# Tuning a minibinder against O-acetyl-ADP-ribose deacetylase

The surface that this binder covers on O-acetyl-ADP-ribose deacetylase consists mostly of loops, which mix hydrophobic side chains, polar and charged groups, and exposed backbone. The binder is a 64-residue protein with three helices.

Target sequence: MTAITLVQGDITEQTADAIVNAANSSLLGGGGVDGAIHRRGGPAILEECRKLRASVYGGGLPTGRAVATTAGKLNAAHVIHTVGPVWTPGEDRSALLASCYRQSLRIAAELGARTVAFPAISTGIYGWPIADGARIAVRTVREAAAPPVEEVRFVLFDQEAYDAFEAALAEPAKPAKPARH

Starting binder sequence: MYERARELLNEFREQFKEENGPEGDNAEAFNYYLFENLDEYLEFMREKLGDEAFEEWKDKMSRR

All structures here are computed models, and the binding outcomes drawn from them are predictions, not measurements. Each variant is made from the baseline, the best design so far, and compared with it. Mutations always refer to the binder and carry forward only where stated.

## A27R/E28D/L34V/R63M

Problem: Is the predicted binding of A27R/E28D/L34V/R63M stronger or weaker?

Solution: Far weaker. In the baseline, A27 and E28 of helix 2 meet target R93, L34 rests on target V86 and Y126, and R63 of helix 3 lies against target F157. The variant cannot be placed reliably on the target, so its contacts are unknown and no single mutation can be blamed.

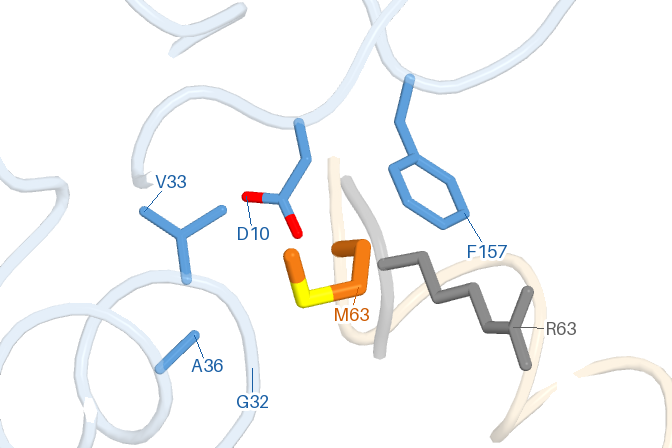
R63M near target V33 and F157, with the old side chain gray, the new one orange and target residues blue. Each close-up shows one of several predicted models, with close polar atoms joined by dashes; a bond that most other predictions lack is treated as absent in the text.

## D25P

Problem: Does predicted binding go down after D25P?

Solution: No, it stays level. Neither residue makes a lasting target contact from this binder loop, which seems to tolerate proline's rigidity.

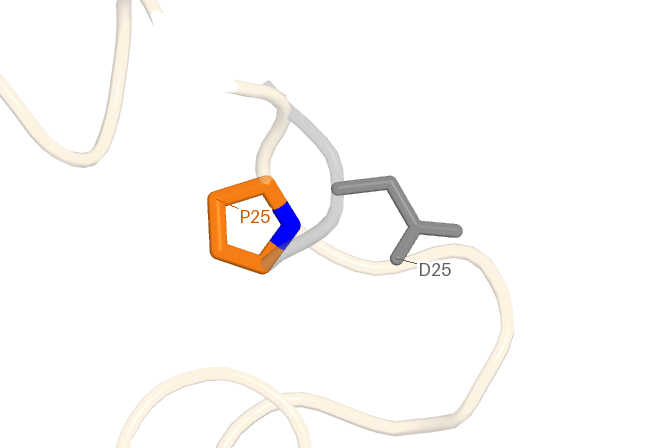
D25P, with no target residue close enough to draw.

## R64H

Problem: Is R64H expected to outperform the baseline at binding?

Solution: No, it underperforms. The binder's terminal arginine forms salt bridges with target D158 and E160, hydrogen-bonds to the target's T123 backbone, and lies against its T123, G124 and I130. Histidine touches target F157 instead, probably lacking the reach and positive charge that this acidic site favors.

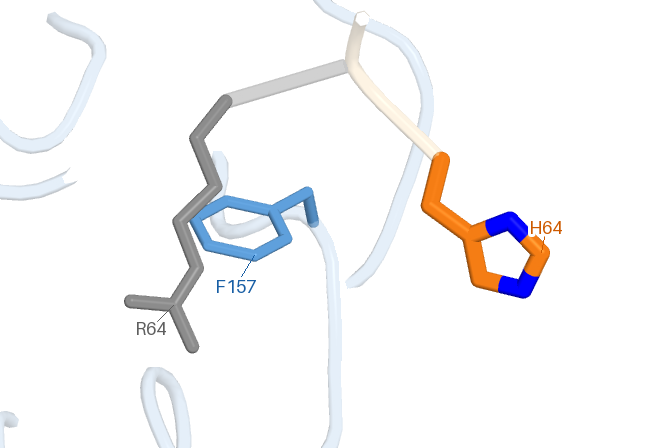
R64H beside target F157, with the old binder laid onto the new pose.

## K58Y

Problem: Which word fits the predicted binding of K58Y, stronger or weaker?

Solution: Stronger. K58 in helix 3 has no persistent target contact, whereas tyrosine settles against target I125. Its ring plausibly helps bury that hydrophobic side chain. K58Y joins the baseline.

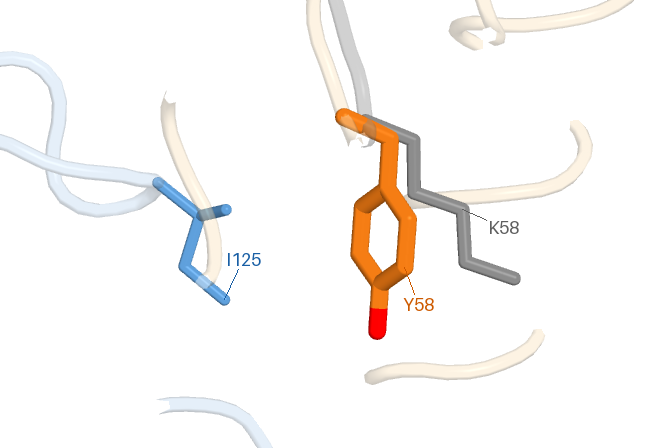
K58Y beside target I125.

## Y32F

Problem: Does Y32F lower the modeled binding?

Solution: No, it holds steady. Either ring in helix 2 lies against target S25, suggesting that the tyrosine hydroxyl adds little.

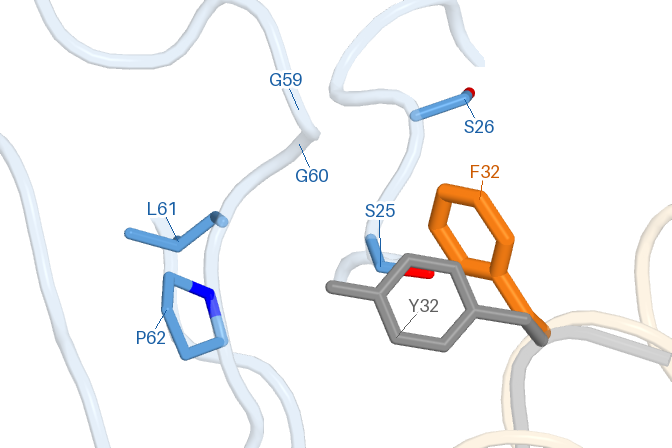
Y32F near target S25, S26 and P62.

## R6E

Problem: Does R6E beat the baseline in predicted binding?

Solution: No, they perform alike. Glutamate gives up the packing of R6, in helix 1, against target W87 and P129. Binder R13 gains hydrogen bonds to the target's W87 backbone and T88, which may compensate. Binder Y41 trades its hydrogen bond to target I125 for packing.

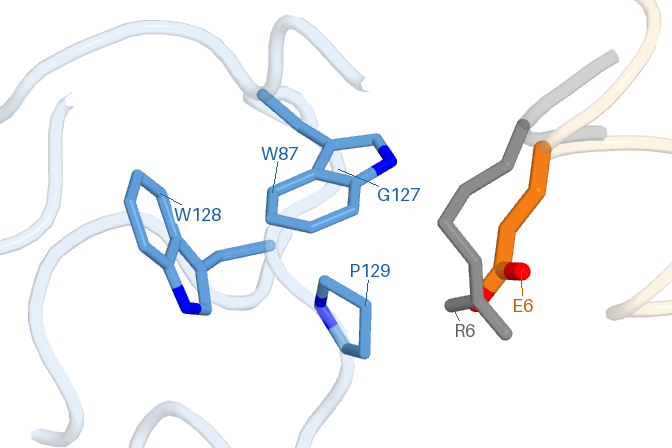
R6E near target W87, G127 and P129.

## F35E

Problem: Is F35E predicted to bind more strongly or more weakly?

Solution: More strongly. F35 in helix 2 rests on target N24 and S26. Glutamate lies against target N24 and S25 and hydrogen-bonds to the backbone and side chain of that serine. This polar loop appears to prefer a hydrogen-bond acceptor to a nonpolar ring. Binder A27 also gains contact with target T88, and F35E is kept.

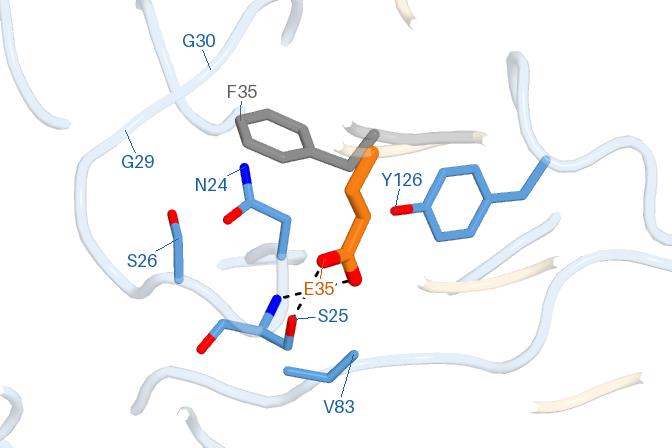
F35E near target N24, S25 and S26.

## N20S/A27G/N31Q/M45L

Problem: Does computed binding fall with N20S/A27G/N31Q/M45L?

Solution: No, it rises, and all four mutations enter the baseline. In helix 2, A27's packing against target T88 and R93 gives way to a hydrogen bond from the glycine backbone to target E91. Binder Q31 preserves asparagine's contacts, including hydrogen bonds to the target's R93 and its G84 and V86 backbone.

Binder positions 20 and 45 have no regular target contact before or after, and binder Y41 loses its hydrogen bond to target I125. The glycine's new bond may help, but no mutation is tested alone.

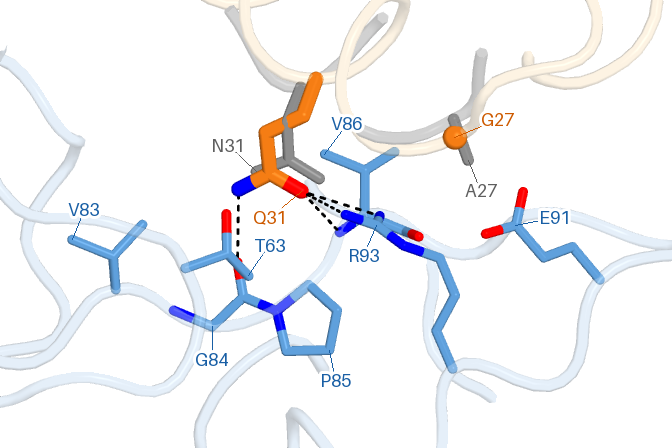
N31Q and A27G near target G84, V86, E91 and R93.

## L9W

Problem: Does L9W outperform the baseline in modeled binding?

Solution: No, it does worse. L9 in helix 1 touches target V86. Tryptophan also reaches target W87, Y126 and G127, and binder M61 gains a backbone hydrogen bond to target I125. However, binder R6 loses its packing on target W87 and P129, and binder N10 leaves target P89. The bulky ring may cost its neighbors more than it contributes.

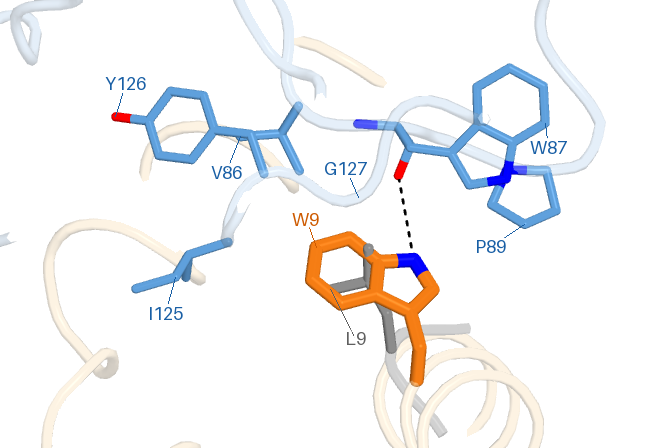
L9W near target V86, W87, Y126 and G127.

## R13H

Problem: Pick the word for the predicted binding of R13H: stronger or weaker?

Solution: Neither; it is about equal. R13 in helix 1 leans on target T88, while histidine only grazes it, so this packing seems to matter little.

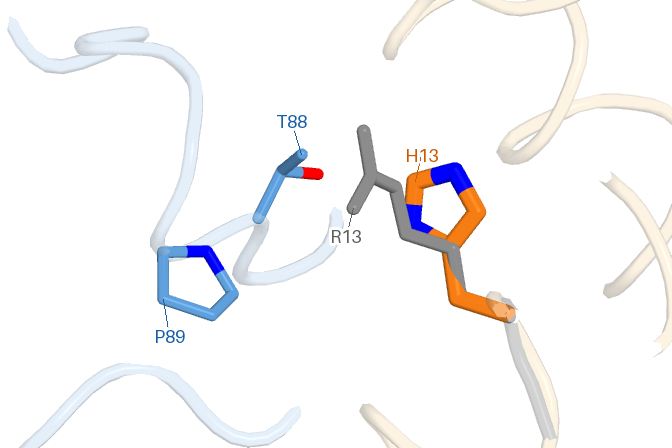
R13H near target T88 and P89.

## W57L

Problem: Is binding expected to drop after W57L?

Solution: Yes, it drops. W57 in helix 3 lies against target I125. Leucine touches target G124 and I125, but the binder shifts. Its R6 and E28 lose hydrogen bonds to target G127 and T63, and its Y32 leaves target S25, although its Y2 gains contacts with target D158 and E160. The large ring may help set the binder's orientation.

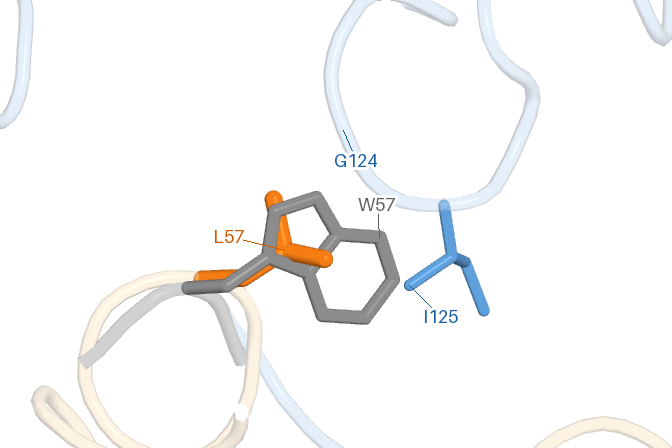
W57L near target G124 and I125, with the old binder laid onto the new pose.

## E28R/Y32Q/M61Q/R63K

Problem: Is E28R/Y32Q/M61Q/R63K predicted to bind better than the baseline?

Solution: No, it underperforms. In helix 2, E28R replaces a salt bridge to target R93 and a hydrogen bond to target T63 with a glancing contact between like charges, and Y32Q lets go of target S25. In helix 3, M61Q moves from target G124 to target F157, which R63K releases. The whole binder shifts. Charge repulsion is a plausible cause, but the mutations' effects cannot be separated.

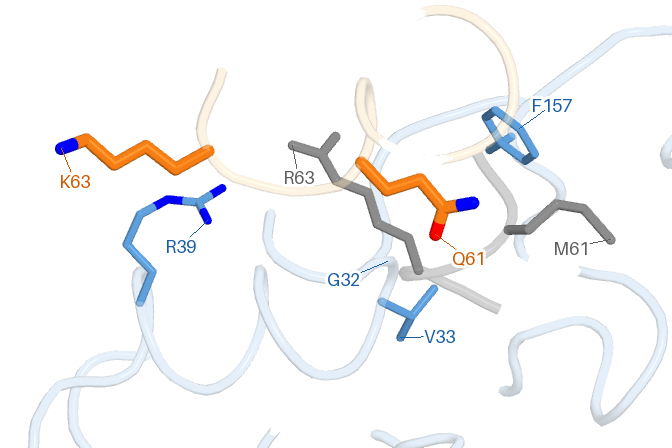
M61Q and R63K near target V33 and F157, with the old binder laid onto the new pose.

## E40D

Problem: Does E40D make predicted binding stronger or weaker?

Solution: Neither. This helix 2 position forms no stable target contact with either acid, which probably explains why shortening it changes little.

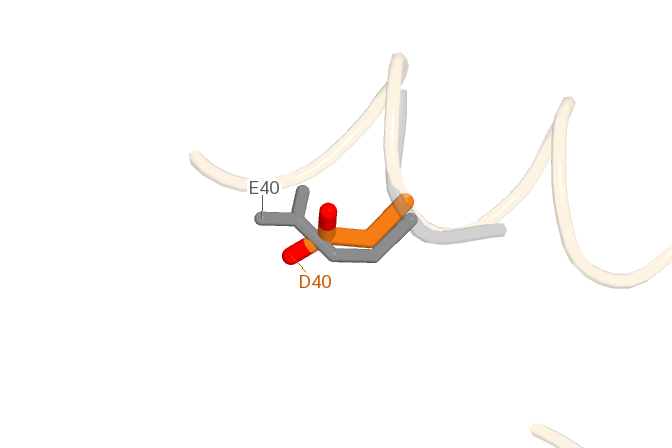
E40D, with no target residue near enough to show.

## D25N/Q31H/Y41F/R64Y

Problem: Does modeled binding decline with D25N/Q31H/Y41F/R64Y?

Solution: Yes, sharply. Q31H exchanges hydrogen bonds to target G84, V86 and R93 for bonding to target Y126. R64Y abandons the salt bridges to target D158 and E160 and rests on target F157. Binder position 25 still brushes target E91, and binder F41 presses on target I125 as binder Y58 leaves it. Losing the terminal arginine probably contributes, given R64H, but may not explain the whole fall.

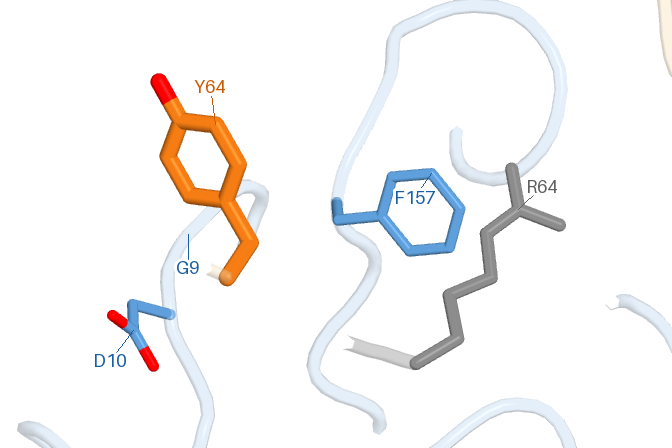
R64Y near target G9, D10 and F157, with the old binder laid onto the new pose.

## L34F

Problem: Does L34F surpass the baseline in computed binding?

Solution: No, they are comparable. Phenylalanine keeps leucine's contacts from helix 2 to target V86 and Y126 and adds target I125, while binder E35 gains a hydrogen bond to target Y126. The contacts do not explain why these additions bring no gain.

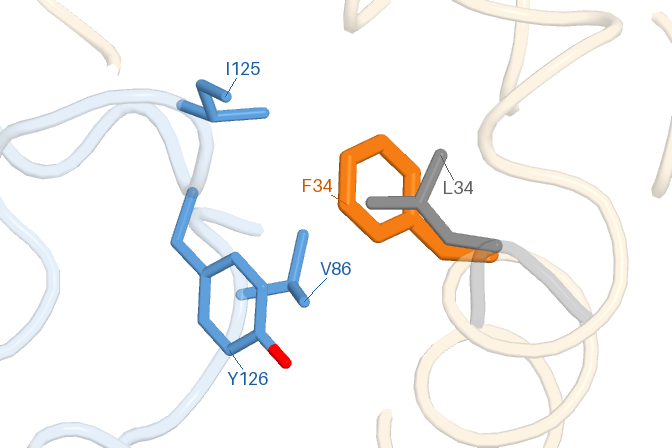
L34F near target V86, I125 and Y126.

## R13V/F30N/Q31Y/E35T

Problem: Is the expected binding of R13V/F30N/Q31Y/E35T stronger or weaker?

Solution: Much weaker, with no trustworthy bound arrangement to inspect. In the baseline, binder R13 and F30 rest on target T88 and V86, while binder Q31 and E35 hydrogen-bond to target backbone. Disturbing packing and hydrogen bonds together may be too costly, though each mutation's share is unknown.

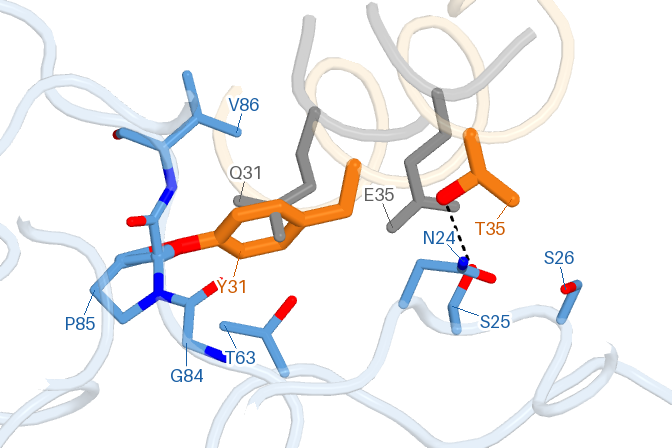
Q31Y and E35T near target N24, S25, G84 and V86.

## Y41H

Problem: Does predicted binding go down with Y41H?

Solution: No, it stays about level. Y41 in helix 2 only skims target I125 in this baseline, so histidine's lack of a lasting contact appears to cost little.

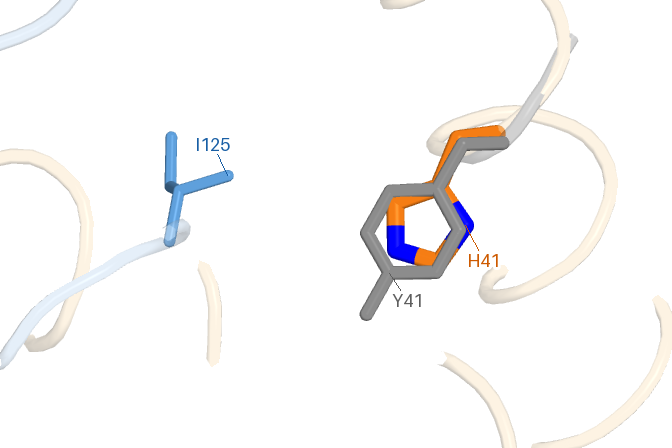
Y41H near target I125.

## N26H

Problem: Is N26H expected to outperform the baseline at binding?

Solution: No, they perform alike. Both residues merely brush target E91 from the binder's loop, suggesting a peripheral role.

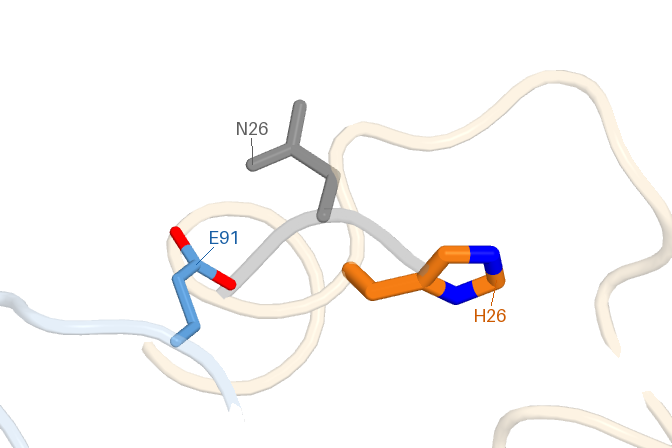
N26H near target E91.

## The resulting design

The best design carries N20S/A27G/N31Q/F35E/M45L/K58Y. It is predicted to bind far better than the starting binder, and its interface is modeled with confidence.

Final sequence: MYERARELLNEFREQFKEESGPEGDNGEAFQYYLEENLDEYLEFLREKLGDEAFEEWYDKMSRR

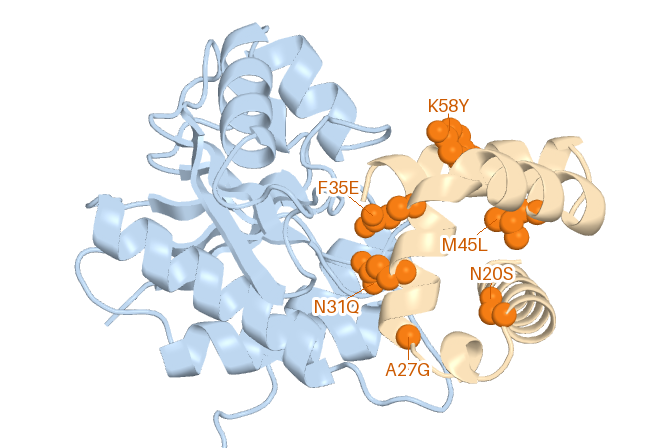
The final complex, with the target pale blue, the binder pale orange and side chains that differ from the start as orange spheres.

## What this target wants from a binder

The predictions favor polar side chains that reach the target's loops and complement its charges. The clearest cases are arginine at binder position 64, facing target D158 and E160, and glutamate at binder position 35, accepting hydrogen bonds from target S25. Grouped mutations give less direct support for an acid at binder position 28, beside target R93, and an amide at binder position 31, against the target's G84 and V86 backbone.

They also favor covering the target's hydrophobic residues. Aromatic rings at binder positions 57 and 58 meet target I125, while binder L9, F30 and L34 gather around target V86, with phenylalanine an equal alternative at 34. Binder positions 6, 13, 25, 26, 32, 40 and 41 tolerate the single mutations tried.

The predictions disfavor tryptophan at binder position 9, shrinking binder W57 to leucine, replacing binder R64 with histidine, and altering several established packing and hydrogen-bonding partners at once. Extra contacts alone do not guarantee better predicted binding, especially when neighboring residues lose theirs.